The starting design was a 125-residue nanobody modelled against the prevent-host-death protein of an Actinomycetes bacterium.

Target sequence: MSRITVTIPSSDLSRNPAKAFGLAEESPVRLTRRDGQDLVLMSEQDDNAREELLRLAAELIAVAVDDQGTLVERMVQRFSWMLALDEKAQVACTADLIRSARASFSTGARPLLLSTLDSWRETAEAIALGLDKVPVDWLDEPERVERP

Starting nanobody: QVQLQESGGGLVQAGGSLRLSCAASGGTSRIRSTGWFRQAPGKEREFVAASRVLFGDTYYADSVRGRFTISRDNAKNTVYLEMNSLKPEDTAVYYCAARLLPGVDVDEEEYYSFWGQGTQVTVSS

The two are predicted to dock like this:
């Protein structure tokens, strides 16, 4: 959640900073001032997530305007962790990212695009580490193989 | 490691309904799809329904489409199979299975890494 939902005057921040900080940890807070532009108080986590989303949007635009290769090839060039995915999974990943990006930008549902990216990257990393095995022949083991 | 436990099976008359549950534990954040398969006596195990975690996409075998509904309760790490308008042909052991890798072949049982022990569903005529 990165939408500003609470507005307080700057005097409230001065009078009760702990309450203002608590509000800002939940979502960005608008601070009004008598003699200046409104300011925004937000957690560093929220600020970093906003910058990450902008960076991701720029990468997706770069893929869209590029005229070299297929869409999937351009995606893999920008998201090199996709090289751990086989071709079928690369196609699926591309489709999921585009679908989530369309939803995120049209509705402001920012977490959907980021969570989709994280899910696929985590999967690709697990494949690269050899943690994706299908343990059919291991069903009679008392314990399954765990990550090293 | 992922462990799956089915429940909700039993005996029901044709036309009736049952709801199967598949409770997941251990490493559940890594599950990418949950599927239901069934095996009637003397037959090969066959795909019934699956749900992808991303977007909540659902998939059904033609034989159950319109009669069965798969759903998920994330708070309980449980996937349900609501079976309506049951027929004697639906009699089988129903298995829940989990897939840790993404993919579009949700009906291919070889891609499912973890399996429950199964629950019996018997539909009397």
């Amino acid at each position: 959640m990165s939408r500003i939902t609470v507005t307080i005057p700057s005097s409230d921040l001065s009078r009760n900073p702990a309450k203002a900080f608590g509000l800002a940890e939940e979502s960005p807070v608008r601070l009004t001032r008598r003699d200046g532009q409104d300011l925004v108080l937000m957690s560093e986590q929220d600020d970093n997530a906003r910058e990450e989303l902008l960076r991701l949007a720029a990468e997706l635009i770069a893929v869209a305007v590029d005229d070299q290769g297929t869409l999937v090839e351009r995606m893999v060039q920008r998201f090199s962790w996709m090289l751990a995915l086989d071709e079928k999974a690369q196609v699926a990943c591309t489709a999921d990212l585009i679908r989530s990006a369309r939803a995120s930008f049209s509705t402001g549902a920012r977490p959907l695009l980021l969570s989709t990216l994280d899910s696929w990257r985590e999967t690709a990393e697990a494949i690269a580490l050899g943690l994706d095995k299908v343990p059919v022949d291991w069903l009679d083991e008392p314990e399954r193989v765990e990550r090293p | 490691q992922v462990q799956l436990q089915e429940s909700g099976g039993g005996l029901v008359q044709a036309g009736g309904s049952l709801r199967l549950s598949c409770a997941a534990s251990g490493g559940t954040s890594r599950i990418r799809s949950t599927g239901w398969f069934r095996q009637a006596p003397g037959k090969e195990r066959e795909f019934v329904a699956a749900s992808r975690v991303l977007f909540g996409d659902t998939y059904y075998a033609d034989s159950v489409r319109g009669r069965f509904t798969i759903s998920r309760d994330n708070a309980k790490n449980t996937v349900y199979l609501e079976m309506n308008s049951l027929k004697p042909e639906d009699t089988a052991v129903y298995y829940c299975a989990a897939r840790l890798l993404p993919g579009v072949d949700v009906d291919e049982e070889e891609y499912y890494s973890f399996w429950g022990q199964g629950t019996q569903v018997t539909v009397s005529s």

All structures and outcomes here were computed, so they are plausible predictions that no experiment has checked. Numbering is sequential along each chain, without an antibody scheme.

CDR2 lay against a helical face of the target. Binder Arg52 and Asp57 formed salt bridges with target Asp96 and Arg99, respectively. Between them, binder Leu54 rested on target Asp96 and Thr116, and binder Phe55 on target Asp96, Arg99 and Ser100. In CDR1, Arg32 paired with target Glu122. In CDR3, Leu101 met target Asp132, Pro102 met target Thr123, Val104 met target Lys88 and Ala92, and Ser113 met target Pro135. Below, residues belong to the binder unless labelled as the target's.

## Round 1

Leu101→Trp left computed binding about level with the starting design. The indole gave up target Asp132 for target Ala89, Thr123 and Ile127. Elsewhere, Glu108 gained a salt bridge to target Lys88, while Arg52 came near the like-charged target Arg99. Gains and costs may have cancelled, and the mutation was not kept.

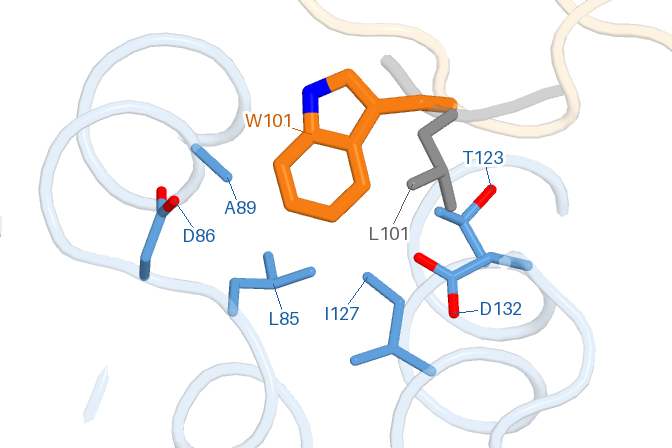
Leu101→Trp near target Ala89, Thr123, Ile127 and Asp132, with the old side chain gray, the new one orange and target residues blue. Here and below, any dashes link polar atoms that lie close in one sampled model; the text goes by what most predictions agree on, which may be fewer bonds.

## Round 2

With Arg52→Asn + Leu101→Ala + Pro102→Val, predicted binding was far weaker, and the binder could not be placed reliably. Asparagine lacks the charge that paired with target Asp96, alanine offers less surface to target Asp132, and valine relaxes the backbone beside target Thr123. Any of these could have contributed.

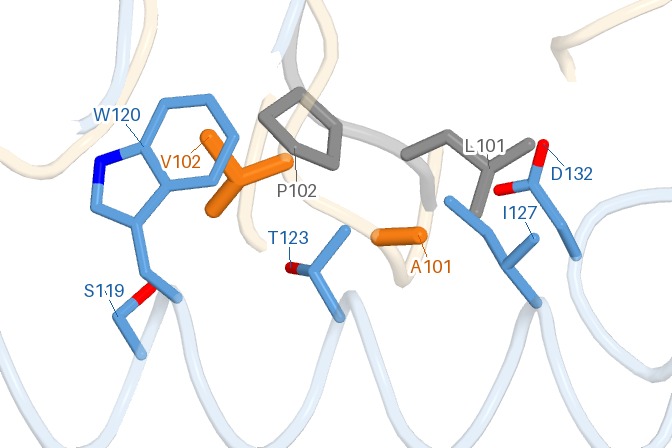
Pro102→Val and Leu101→Ala with target Trp120, Thr123 and Asp132.

## Round 3

Asp105→Tyr + Tyr112→Leu + Phe114→Asp sent computed binding sharply down, leaving no dependable arrangement of the complex. The old contacts did not explain this: Asp105 had only grazed target Lys88, Phe114 had brushed target Pro135, and Tyr112 had no lasting partner. The mutations may have disturbed the shape of CDR3.

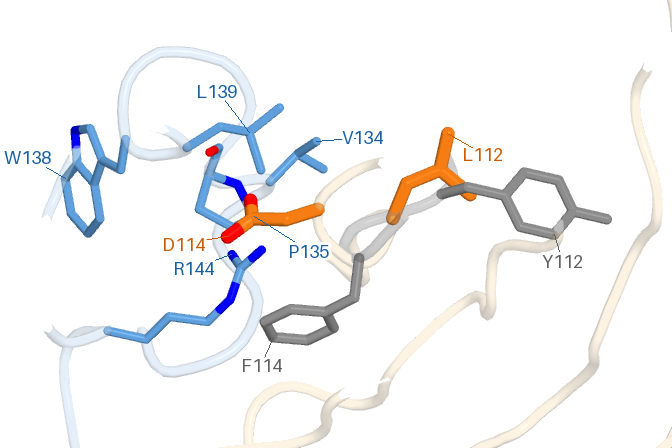
Tyr112→Leu and Phe114→Asp, laid onto the earlier pose, near target Val134, Pro135 and Trp138.

## Round 4

Leu101→Glu made little difference to predicted binding and was not carried forward. The binder shifted, with glutamate lying against target Thr123 instead of target Asp132, and Phe114 reaching target Val136. Tolerance of a charge suggested that position 101 was not a critical hydrophobic anchor.

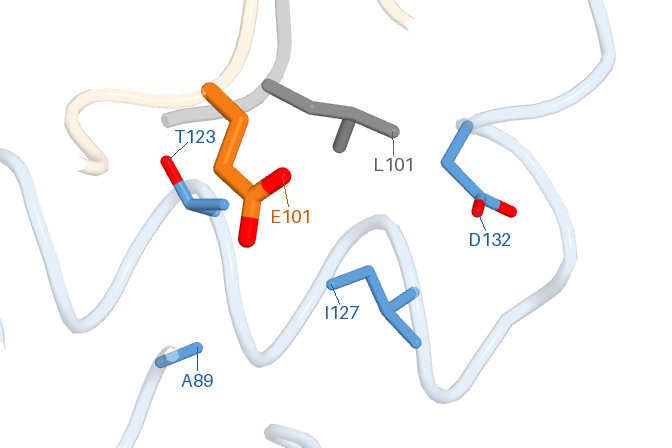
Leu101→Glu with target Thr123, Ile127 and Asp132.

## Round 5

Leu54→Val was computed to be unfavorable. Leucine had fitted against target Asp96 and Thr116, whereas the variant's placement was uncertain. Valine is also hydrophobic, but it is shorter and branches nearer the backbone, so it may have lacked the reach or strained the CDR2 turn.

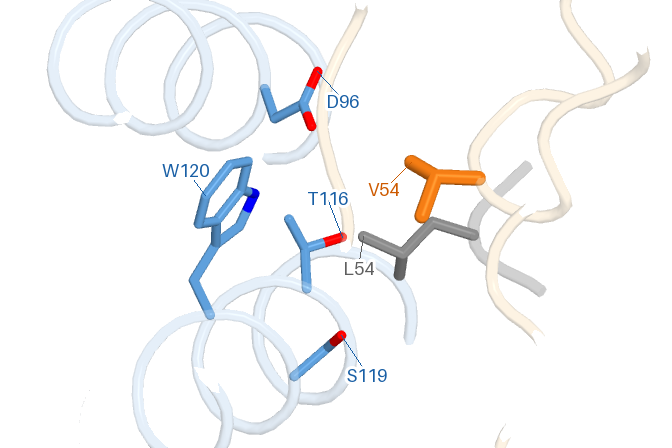
Leu54→Val with target Asp96, Thr116 and Trp120.

## Round 6

After Glu110→Asp, computed binding was essentially unchanged, and the starting design remained the running best. The shorter acid lost a marginal contact with target Val134 and the binder moved. That contact appeared to contribute little.

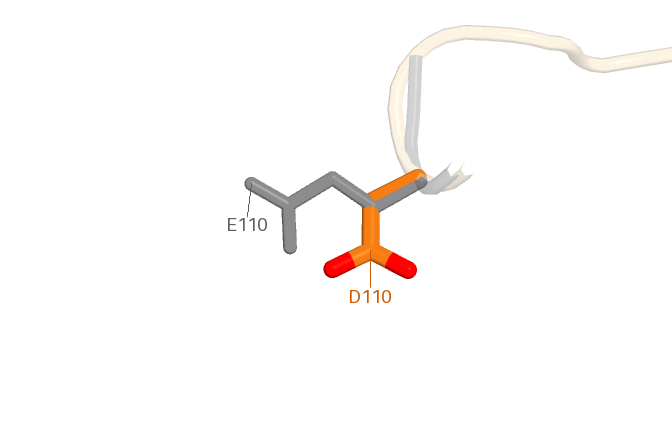
Glu110→Asp, with the old binder laid onto the new pose and no target residue close enough to draw.

## Round 7

Leu101→Phe was computed to be roughly neutral and was set aside. In a shifted complex, the ring left target Asp132 for target Thr123 and Ile127, and Arg52 approached target Arg99. As with tryptophan, an aromatic side chain found new surface without a net benefit.

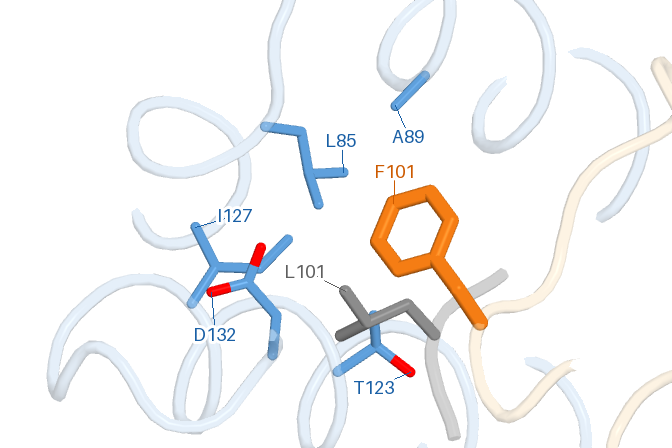
Leu101→Phe with target Thr123, Ile127 and Asp132.

## Round 8

Predicted binding was much weaker with Asp57→Tyr, and no trustworthy binding mode emerged. Aspartate had paired with target Arg99, a salt bridge that a neutral, bulky phenol cannot make. As a single mutation, this pointed to the pair as an anchor, although the added bulk may also have hurt.

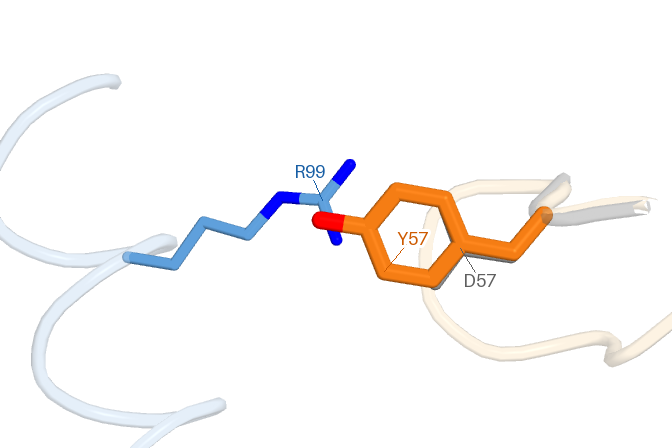
Asp57→Tyr, laid onto the earlier pose, beside target Arg99.

## Round 9

Computed binding went down with Arg32→Lys + Phe55→Leu + Leu101→Val. The new contacts could not be read with confidence. Lysine kept the charge that had paired with target Glu122 but changed its geometry, leucine removed the ring beside target Arg99, and valine shortened the side chain near target Asp132. Their individual effects were unresolved.

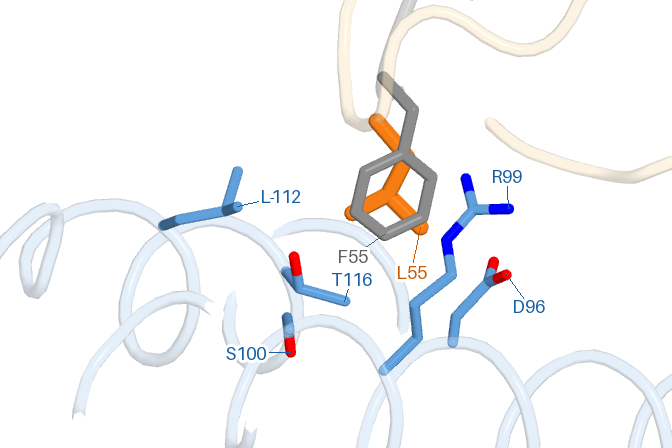
Phe55→Leu with target Asp96, Arg99 and Ser100.

## Round 10

Tyr112→Gly was computed to be strongly unfavorable, and the binder found no well-defined position. Tyr112 had made no consistent target contact, so direct interactions offered no explanation. Together with round 3, this suggested that the tyrosine supports CDR3 from within the nanobody, a role that small, flexible glycine would fill poorly.

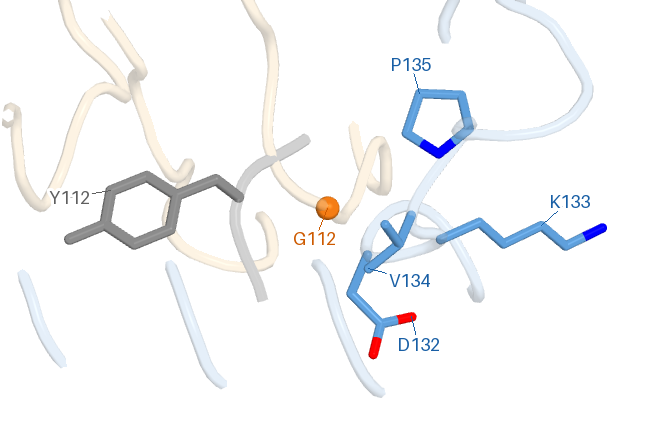
Tyr112→Gly, laid onto the earlier pose, near target Lys133, Val134 and Pro135.

## Round 11

With Arg32→Gln + Val104→Asp + Tyr111→Lys, predicted binding was stronger, and this variant became the running best. Gln32 exchanged the salt bridge to target Glu122 for a hydrogen bond to target Ser119, a good match between amide and hydroxyl. Asp104 only skimmed target Ala92, where valine had rested on target Lys88 and Ala92. Position 111 had no stable target partner before or after.

As the binder shifted, Leu54 reached target Leu112, Phe55 left target Asp96, and Leu101 left target Asp132. The gain could not be assigned to one mutation, and all three were carried forward.

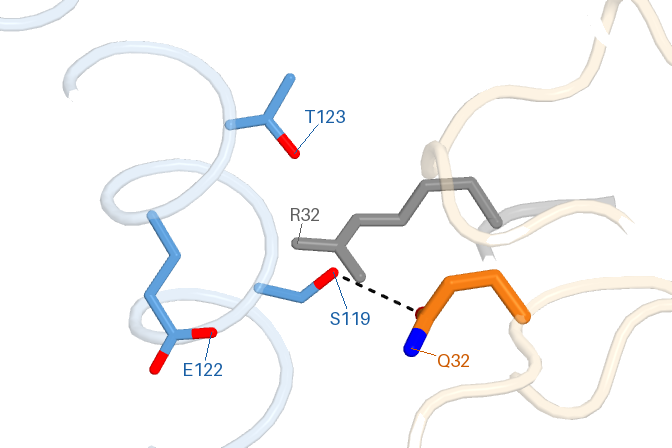
Arg32→Gln with target Ser119, Glu122 and Thr123.

## Round 12

Phe55→Trp + Asp57→Ala + Leu101→His took computed binding far below the new running best. Trp55 kept the ring's contacts with target Arg99, Ser100 and Leu112 and added target Ala103, while His101 settled against target Trp120 and Thr123. However, Ala57 lost the salt bridge to target Arg99, and Leu54 left target Leu112 as the binder moved. The added packing apparently could not make up for these losses.

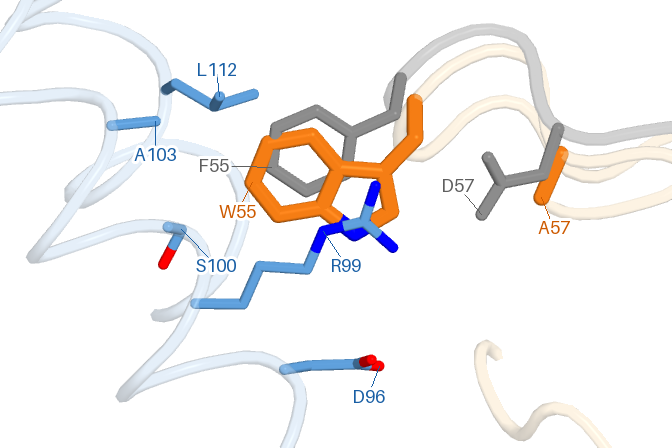
Phe55→Trp and Asp57→Ala with target Arg99, Ser100, Ala103 and Leu112.

## Round 13

Arg52→His + Phe55→Trp + Asp57→Trp was computed to be highly unfavorable, with no credible placement on the target. The charged partners of target Asp96 and Arg99 were both removed, and CDR2 became crowded with rings. Lost charge pairing was a likely cause, though it could not be separated from the bulk.

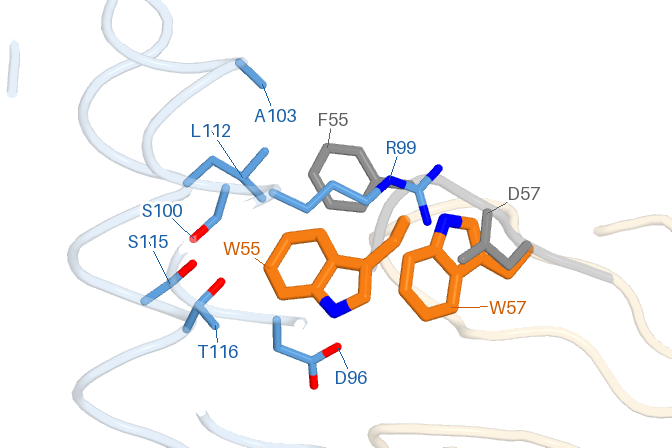
Phe55→Trp and Asp57→Trp, laid onto the earlier pose, near target Asp96, Arg99 and Leu112.

## Round 14

For Leu54→Val + Asp57→Arg + Asp104→Tyr, predicted binding was far weaker and the complex was poorly defined. Valine shortened the side chain that had met target Asp96 and Leu112, and arginine reversed the charge facing target Arg99, probably bringing repulsion. Both fitted earlier single mutations. The effect of tyrosine near target Ala92 was unknown.

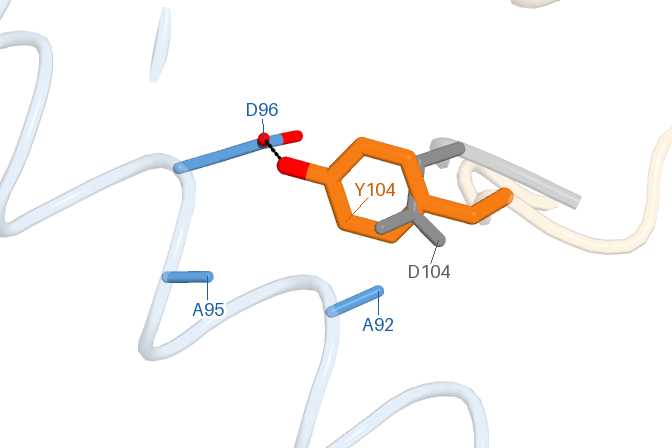
Asp104→Tyr with target Ala92, Ala95 and Asp96.

## Round 15

Computed binding went up with Pro102→Met, which joined the running best. Proline had lain against target Trp120 and Thr123. Methionine instead covered target Ser119 and Trp120, and its backbone hydrogen-bonded to target Thr123. A longer, pliable side chain on a freer backbone plausibly fitted this helix better.

The binder also shifted, bringing Leu101 against target Thr123 and Asp132. The gain came even though Leu54 lost target Leu112 and Arg52 moved close to target Arg99.

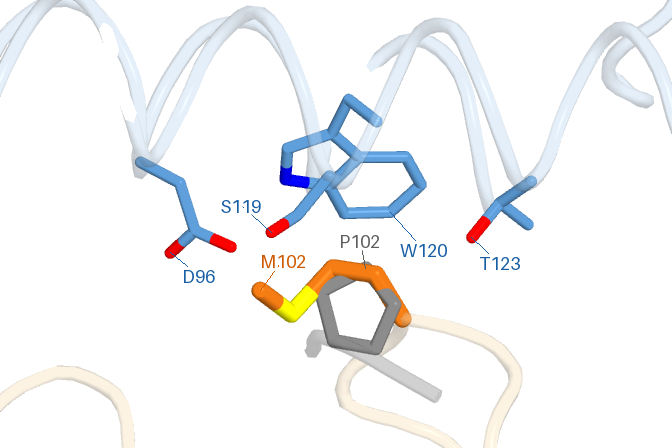
Pro102→Met with target Ser119, Trp120 and Thr123.

## Round 16

Gln32→Arg + Asp104→Phe + Lys111→Leu weakened predicted binding relative to the Met102 design. Arg32 kept the hydrogen bond to target Ser119 and regained the salt bridge to target Glu122. Phe104 lay on target Lys88 and Ala92, and Leu111 grazed target Lys133. Leu54 traded target Asp96 for target Leu112 and Ser115, while Phe55 gained target Thr116.

These mostly added contacts did not explain the decline. With round 11, the result suggested that Gln32, Asp104 and Lys111 were preferable as a set.

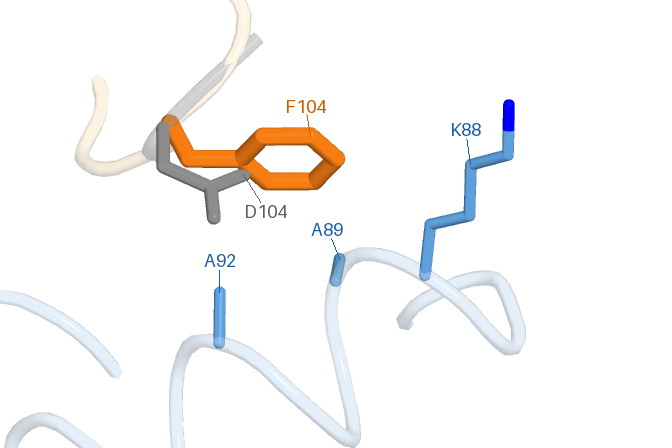
Asp104→Phe with target Lys88, Ala89 and Ala92.

## Round 17

Computed binding held about steady with Arg30→Asp, so the running best kept arginine. Arg30 had leaned on target Asp140 and formed a salt bridge with it. Aspartate made no persistent contact, and Asp104 also came away from target Ala92. This salt bridge therefore seemed dispensable.

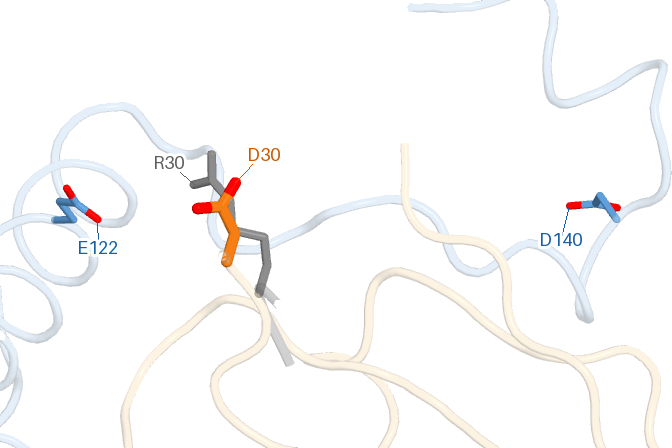
Arg30→Asp with target Glu122 and Asp140.

## Round 18

Asp57→Ala + Leu101→Phe + Asp104→Tyr was computed to be unfavorable and was not kept. Phe101 added target Ala126, and Met102 added packing against target Thr123. Tyr104 left target Ala92 for target Lys88 and Ala89, hydrogen-bonding to target Asp86. Arg52 no longer crowded target Arg99, but the salt bridge from position 57 was gone, Leu54 lost target Thr116, and Phe55 lost target Leu112. The losses in CDR2 probably outweighed the new CDR3 contacts.

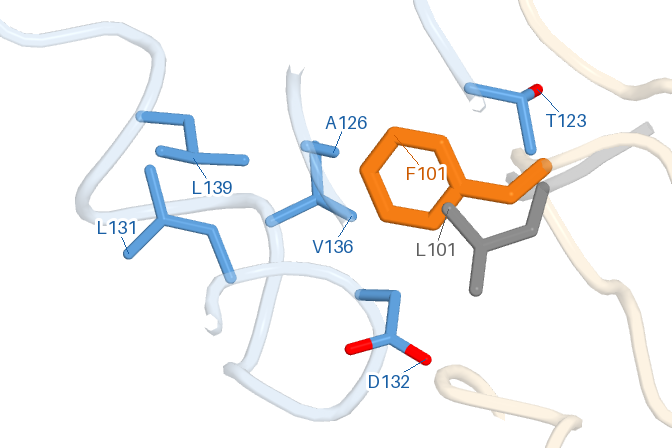
Leu101→Phe with target Thr123, Ala126 and Asp132.

## The final design

The overall best came from round 15 and carried Arg32→Gln + Pro102→Met + Val104→Asp + Tyr111→Lys. Its predicted binding was far stronger than the starting design's, with moderate confidence in the modelled interface.

Final nanobody: QVQLQESGGGLVQAGGSLRLSCAASGGTSRIQSTGWFRQAPGKEREFVAASRVLFGDTYYADSVRGRFTISRDNAKNTVYLEMNSLKPEDTAVYYCAARLLMGDDVDEEEKYSFWGQGTQVTVSS

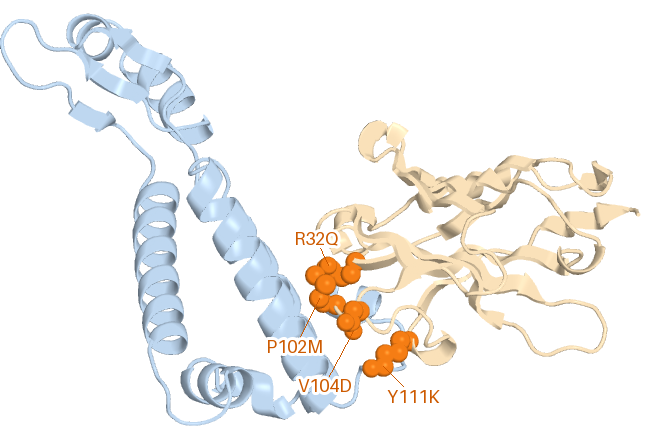
The whole final complex, with the target pale blue, the binder pale orange and side chains that differ from the start as orange spheres.

## What this target wants

The predictions favored a CDR2 that complements the target's charges, with an acid at binder position 57 for target Arg99 and arginine at 52 for target Asp96. Every variant lacking either fared worse, although Arg52 was never changed alone. Between them, leucine was preferred to valine at 54, against target Asp96 and Thr116. Phe55 covered target Arg99, Ser100 and Leu112, but its replacements were tested only in combinations.

In CDR3, the predictions favored flexible, hydrophobic methionine over proline at 102, lying on target Ser119 and Trp120 with its backbone bonded to target Thr123. The polar residues Gln32, Asp104 and Lys111 were favored as a group. Binder positions 30, 101 and 110 tolerated the single mutations tried, without gain.

The changes to avoid were removing the CDR2 charges, shortening Leu54, and stripping away binder Tyr112, which mattered despite having no regular target contact. Larger aromatic side chains often touched more of the target, but no variant that introduced one improved predicted binding.